# Nanobody variants against a helical face of mL53

A phenylalanine near the C-terminus was the landmark of this site, set on a helix among charged residues and methionines. The target was large ribosomal subunit protein mL53 from Schizosaccharomyces pombe.

Target sequence: MIFGYINKLSILNVNPFSKASQSAKLLLAVASKETSNSLYGLNLITSLASKDTNSKPSVEVVYKDGKKLTVDPTKMNIGRLTELIDDYSKTLKFKEMMQK

Starting nanobody: QVQLVESGGGLVQAGGSLRLSCAASGFPLSDYIMAWFRRAPGKEREFVAAINWGGLVTFYTDSVKGRFTISRDHAKNTVSLQMNSLRPEDTAVYYCAAFRLAMDSDEVEQYWGQGTRVTVSA

Predicted complex (target, then binder):
């Protein structure tokens, strides 16, 4: 997964007891390893669902160019979620190459 | 291997329209950015338009914005360039290209079509 073009990654309202949150839990694990081992620059925001909220899980990405992407992690597995997030990062890399 | 074949070029009067098509074969293209470039006589190849794999992000060189539209059809494995309000300076050989970028280096896997000629008469 590509983090170099992401400013903020928000993985919100994760239900640890739900299979529907599996892709969000896996994304959180991958992102948490990256923030512990990476350069400063990724703002990782996380929250767990509580029994007192009706909030649905969400994944929000803010890229370095300011583009925002919001994804429903319950609708896809980790592979598809990663592809969707990485697609815009690859586009930003291509734009940088075209500027050279 | 990926093979790209352009079609739809031809002669058109200024103000007219053409639709270029690029058929791709040799899978997979799932990580490729698809693009159109053009080369006018006596000039270097220049970027025209690009579309990402998901098809939701497009970008264009300034001289064609508002006139040209790039699109892709995953079912037909094609990329198209709709060219409207054509001008004589749009006369060129148009090339379809595919790019797969390595994220940990400056390496770029790229494939190019043979080109299709577009001539815009005054």
């Amino acid at each position: 997964m590509i983090f170099g073009y992401i400013n903020k990654l928000s993985i919100l309202n994760v239900n640890p007891f739900s299979k529907a949150s599996q892709s969000a839990k896996l994304l959180l694990a991958v992102a948490s390893k990256e923030t512990s081992n990476s350069l400063y620059g990724l703002n990782l925001i996380t929250s767990l669902a509580s029994k007192d909220t009706n909030s649905k899980p969400s994944v929000e990405v803010v890229y370095k160019d300011g583009k925002k992407l919001t994804v429903d992690p319950t609708k896809m597995n980790i592979g598809r979620l990663t592809e969707l997030i990485d697609d815009y990062s690859k586009t930003l890399k291509f734009k940088e190459m075209m500027q050279k | 291997q990926v093979q790209l074949v352009e079609s739809g070029g031809g002669l058109v009067q200024a103000g007219g329209s053409l639709r270029l098509s690029c058929a791709a074969s040799g899978f997979p293209l799932s990580d490729y950015i698809m693009a159109w470039f053009r080369r006018a006589p006596g000039k270097e190849r220049e970027f025209v338009a690009a579309i990402n794999w998901g098809g939701l992000v497009t970008f264009y060189t300034d001289s064609v914005k508002g006139r040209f539209t790039i699109s892709r059809d995953h079912a037909k494995n094609t990329v198209s360039l709709q060219m409207n309000s054509l001008r004589p300076e749009d006369t060129a050989v148009y090339y379809c290209a595919a790019f797969r970028l390595a994220m940990d280096s400056d390496e770029v896997e790229q494939y190019w079509g043979q080109g299709t000629r577009v001539t815009v008469s005054a």

Every structure and outcome here reflects a computational prediction, with nothing measured at the bench. Numbering is sequential along each chain and follows no antibody scheme. All mutations were in the binder, and each mutant was built from and compared with the template, meaning the best design so far.

## CDR3 and its neighboring loops

The starting nanobody could not be placed reliably on the target, so what its residues touched was unknown. The first mutant changed CDR3 with L to F at position 101, M to D at 103 and V to L at 108. Following these mutations, it was predicted to bind about as strongly as before. Its placement was still uncertain, and the template stayed.

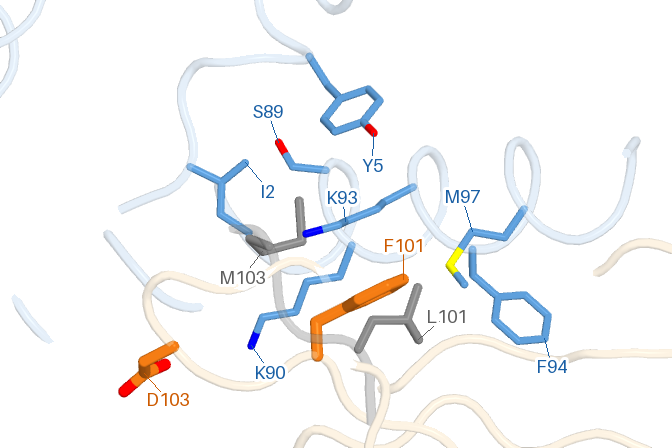
Binder L to F at 101 and M to D at 103, with old side chains gray, new ones orange and target residues, including I2, K93 and F94, blue. These views use one predicted model apiece and draw its polar contacts as dashes; the description keeps to bonds found in a majority of the models.

Next came I to E at position 33 in CDR1, N to D at 52 in CDR2 and S to T at 105 in CDR3. Predicted binding deteriorated. The added negative charges may have been costly, but there was no dependable structure to check that against.

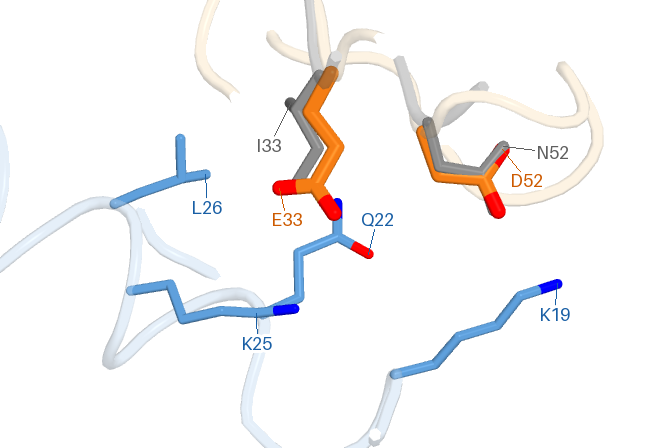
Binder I to E at 33 and N to D at 52 near target K19, Q22, K25 and L26, with the old binder laid onto the new pose.

Another mutant combined F to H at position 99, L to D at 101 and S to Q at 105. Once these were in the sequence, expected affinity was lower. No contacts could be assigned, though stripping hydrophobic side chains from CDR3 was a plausible cause.

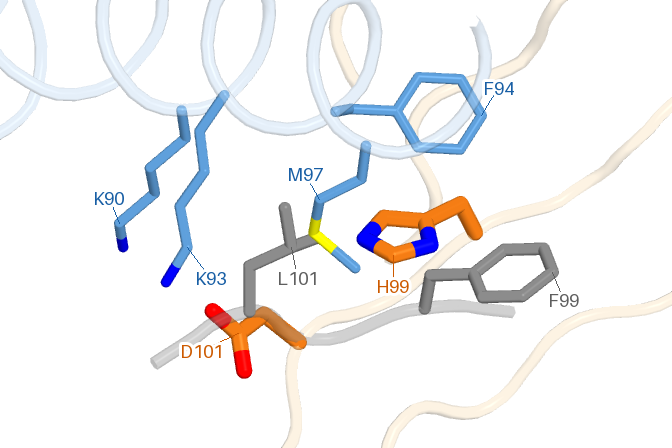
Binder L to D at 101 and F to H at 99, with target K90, K93, F94 and M97.

L to P at position 56 in CDR2 was then tried with L to F at 101 and M to D at 103. The predicted change in binding was essentially none. Proline restricts a loop's backbone, but the nanobody still found no settled orientation.

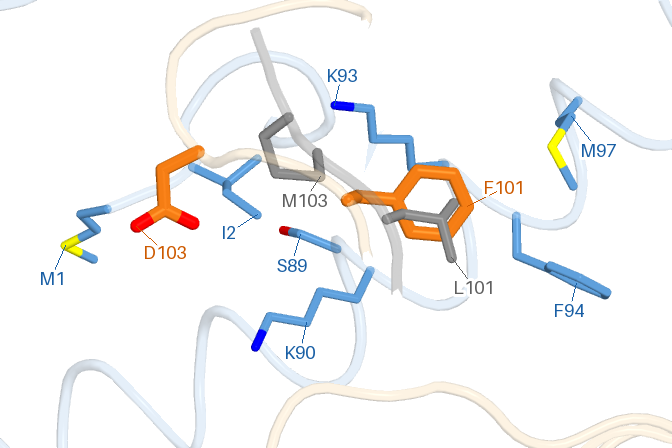
Binder L to F at 101 and M to D at 103, with target residues including M1, I2, K93 and F94.

I to E at position 33 and M to D at 103 returned alongside E to Y at 109. Following these mutations, the nanobody was predicted to bind more weakly, again without a trustworthy placement. Both mutants with binder E33 had lost ground, hinting that an acid was unwelcome there, although neither isolated it.

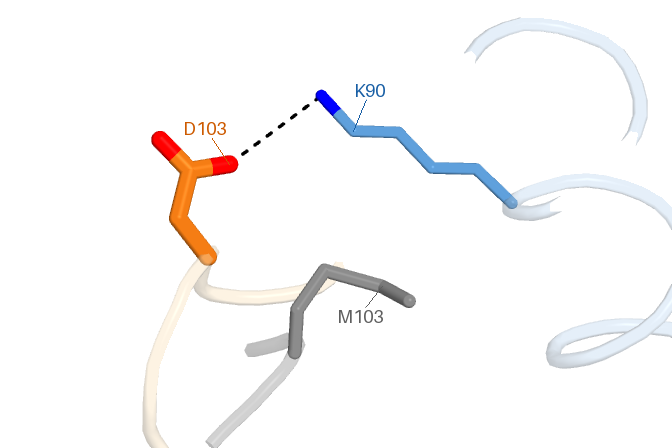
Binder M to D at 103 near target K90, with the old binder laid onto the new pose.

L to Q at position 101 was tested alone. Modelled binding deteriorated. The geometry stayed unresolved, but glutamine is polar and roughly leucine's size, so the position probably preferred a hydrophobic side chain. That fitted the earlier mutants carrying aspartate or phenylalanine there.

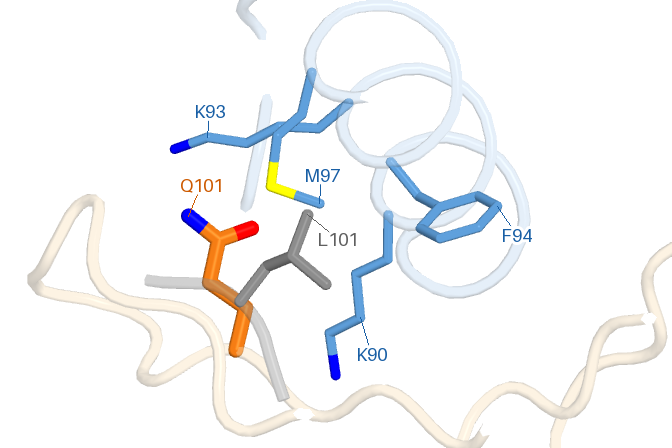
Binder L to Q at 101, with target K90, K93, F94 and M97.

V to T at position 57 in CDR2 came with M to D at 103 and V to L at 108. With these in place, expected affinity was about unchanged. There were no reliable contacts to interpret, and the starting sequence remained the template.

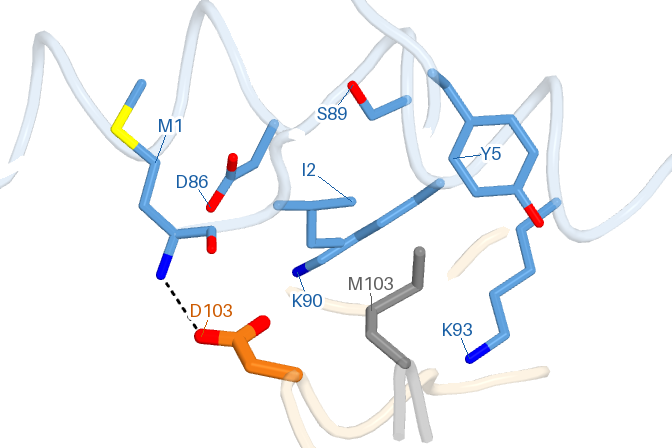
Binder M to D at 103, with target residues including I2, Y5, K90 and K93.

V to T at position 57 was also combined with G to E at 54 in CDR2 and V to W at 108. The predicted effect on binding was an increase, and this mutant became the template. The nanobody now had a defined position on the helix, with its W108 against target K93, F94 and M97, and its T57 against target Y88 and T91. Binder E54 lay near target D87, a potentially repulsive pairing. Tryptophan's broad ring suited the nonpolar patch, but the gain could not be assigned to any single mutation.

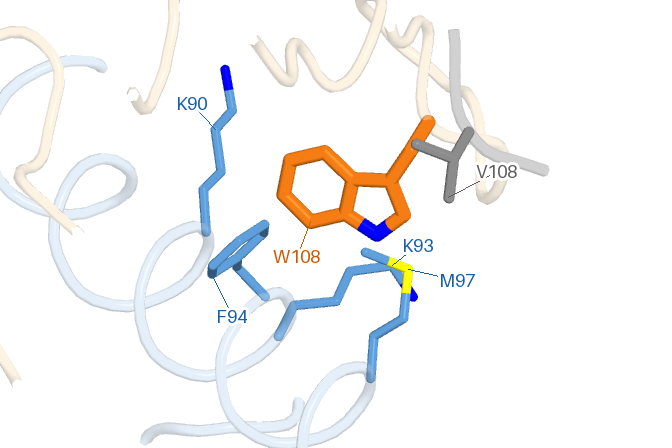
Binder V to W at 108, with target K90, K93, F94 and M97.

## CDR1 and CDR2 opposite target D87 and F94

The next mutations were I to L at position 33, N to S at 52 and L to F at 101. In the template, binder I33 touched target F94, N52 hydrogen-bonded to target D87, and L101 rested on target K93. Following these mutations, the nanobody was predicted to bind far more strongly, and all three were carried forward.

Each new side chain kept its predecessor's partner, and the differences appeared nearby. The backbone of binder W53 and E54 gained hydrogen bonds to target D87, while W53 stopped packing against it and E54 came close to the like charge of target E83. The smaller serine may have let the loop close around the aspartate, though the other mutations could also have contributed.

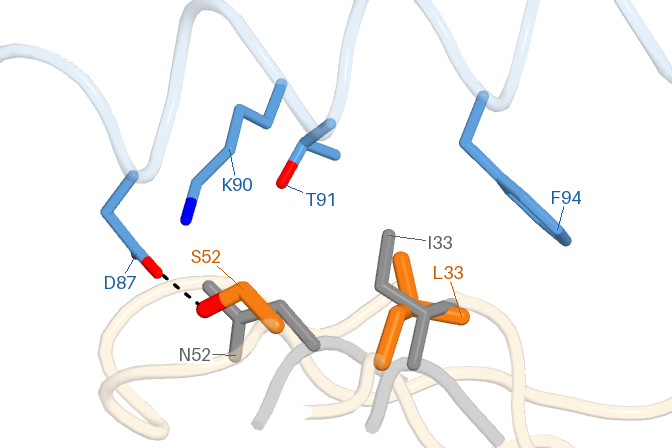
Binder I to L at 33 and N to S at 52, with target D87, K90, T91 and F94.

Then came L to F at position 33, E to H at 54 and F to I at 59 in CDR2. Binder L33 had touched target F94, and F59 had covered target T91, F94 and K95. Binder E54 had formed a salt bridge with target R80, besides sitting by E83 and D87. Predicted binding deteriorated, and the mutant was dropped.

Binder F33 reached target K90, T91 and F94, I59 kept the same partners, and H54 lay against target E83 and D87. Despite some new packing elsewhere, the salt bridge and the backbone bonds to D87 were gone. Binder F99 also lost target M97, and W108 lost target K93. Extra packing apparently could not repay those losses.

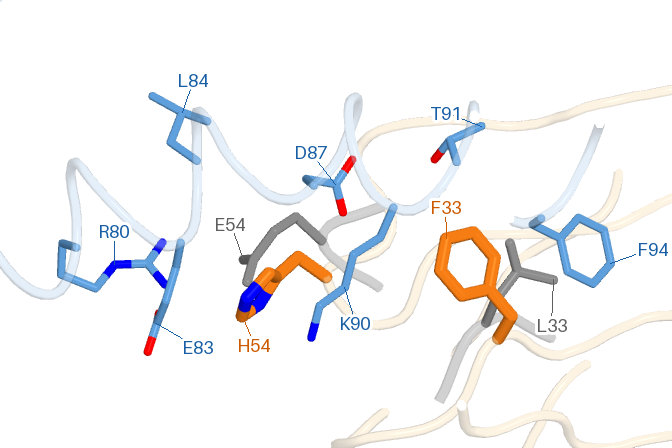
Binder E to H at 54 and L to F at 33, with target residues including R80, E83, D87 and F94.

S to V at position 52 replaced only the serine that hydrogen-bonded to target D87. Once valine was in the sequence, expected affinity was far lower, and the nanobody could no longer be placed with confidence. Valine has no hydroxyl to offer a carboxylate, and its branched shape may also have crowded the loop.

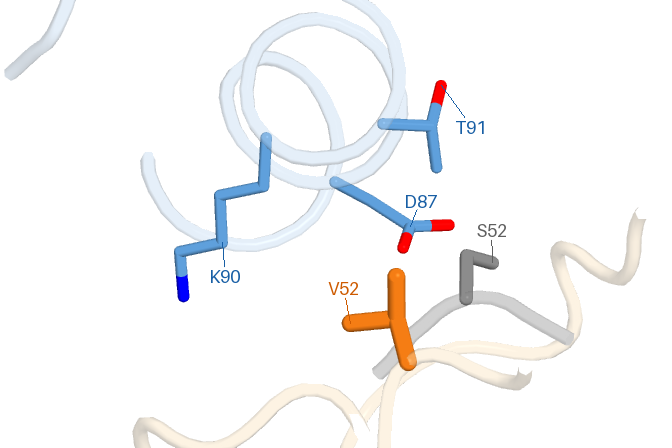
Binder S to V at 52, with target D87, K90 and T91.

S to M at position 52 was tried with W to Y at 53 and F to Q at 101. Binder S52 and the W53 backbone had bonded to target D87, while W53 leaned on target K90 and F101 on target K93. The predicted effect on binding was a large decrease, leaving the template as it was. No reliable complex emerged. The result agreed with the single mutants that made position 52 nonpolar or 101 polar, and said little about tyrosine at 53.

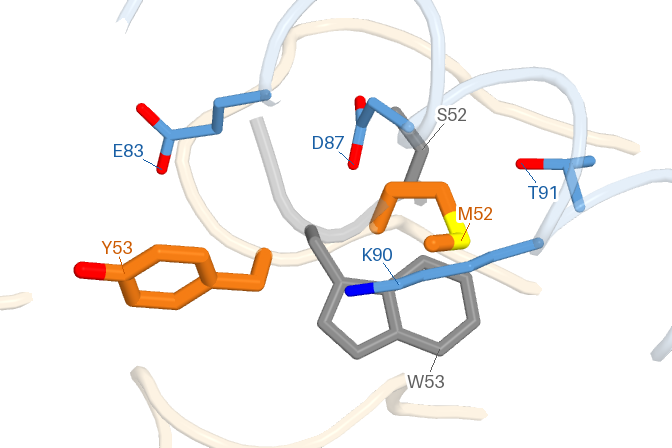
Binder S to M at 52 and W to Y at 53, with target E83, D87, K90 and T91.

W to G at position 53 removed the ring lying on target K90, at a residue whose backbone bonded to target D87. Following this mutation, the nanobody was predicted to bind more strongly, and it became the template. Binder G53 kept the backbone bond, L33 and T57 picked up contact with target T91, and framework F47 reached target F94. Less bulk or a freer backbone probably let the surrounding surface settle against the helix.

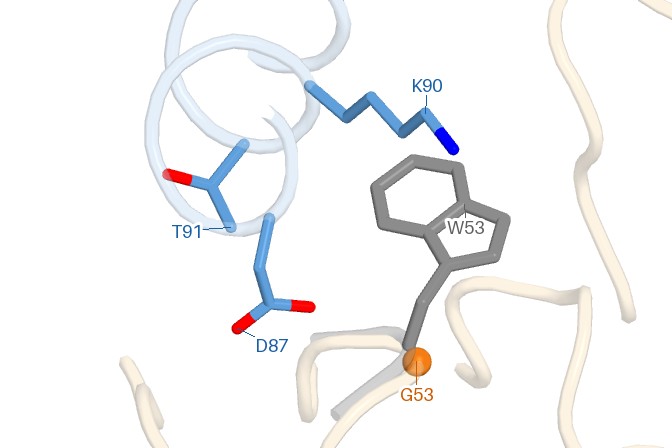
Binder W to G at 53, with target D87, K90 and T91.

## CDR3 opposite target K93 and M97

W to V at position 108 restored the starting residue where tryptophan had touched target K93, F94 and M97. Predicted binding remained comparable, so the template kept W108. Binder V108 touched only target M97, but F101 gained target K90 and F94, and the A102 backbone hydrogen-bonded to target K93. Binder M103 lost touch with target I2. The loop seemed able to compensate for the missing ring.

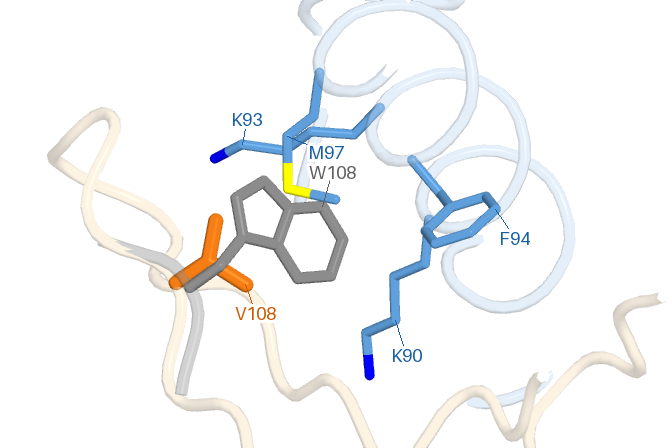
Binder W to V at 108, with target K90, K93, F94 and M97.

## The whole interface

The best design overall was the template that arose from W to G at position 53. It differed from the start by L33, S52, G53, E54, T57, F101 and W108. Its predicted binding was far better than the start's, with moderate confidence in the modelled interface.

Final sequence: QVQLVESGGGLVQAGGSLRLSCAASGFPLSDYLMAWFRRAPGKEREFVAAISGEGLTTFYTDSVKGRFTISRDHAKNTVSLQMNSLRPEDTAVYYCAAFRFAMDSDEWEQYWGQGTRVTVSA

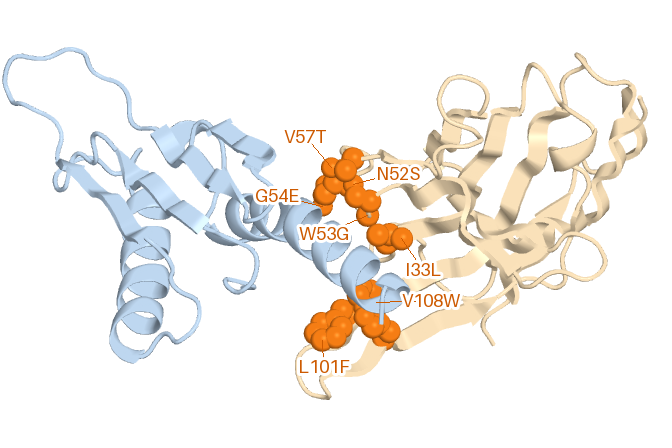
The final complex, with the target pale blue, the binder pale orange and side chains that differ from the start as orange spheres.

The predictions favored a polar grip on target D87, made by a small hydrogen-bonding side chain at binder position 52 and the backbone of 53 and 54, with glycine preferred over tryptophan at 53. Binder E54 paired with target R80, although it also sat near target E83 and was never tested alone.

Further along the helix, they favored hydrophobic cover for target F94 and its neighbors T91, M97 and M98, supplied by binder L33, F59 and F99 and framework F37 and F47. Binder T57 met target Y88 and T91, and F101 lay on target K93, while position 108 accepted either tryptophan or valine. The clearest things to avoid were valine at binder position 52 and glutamine at 101. An acid at 33 and loss of the salt bridge at 54 also looked unfavorable, but only in combination with other mutations.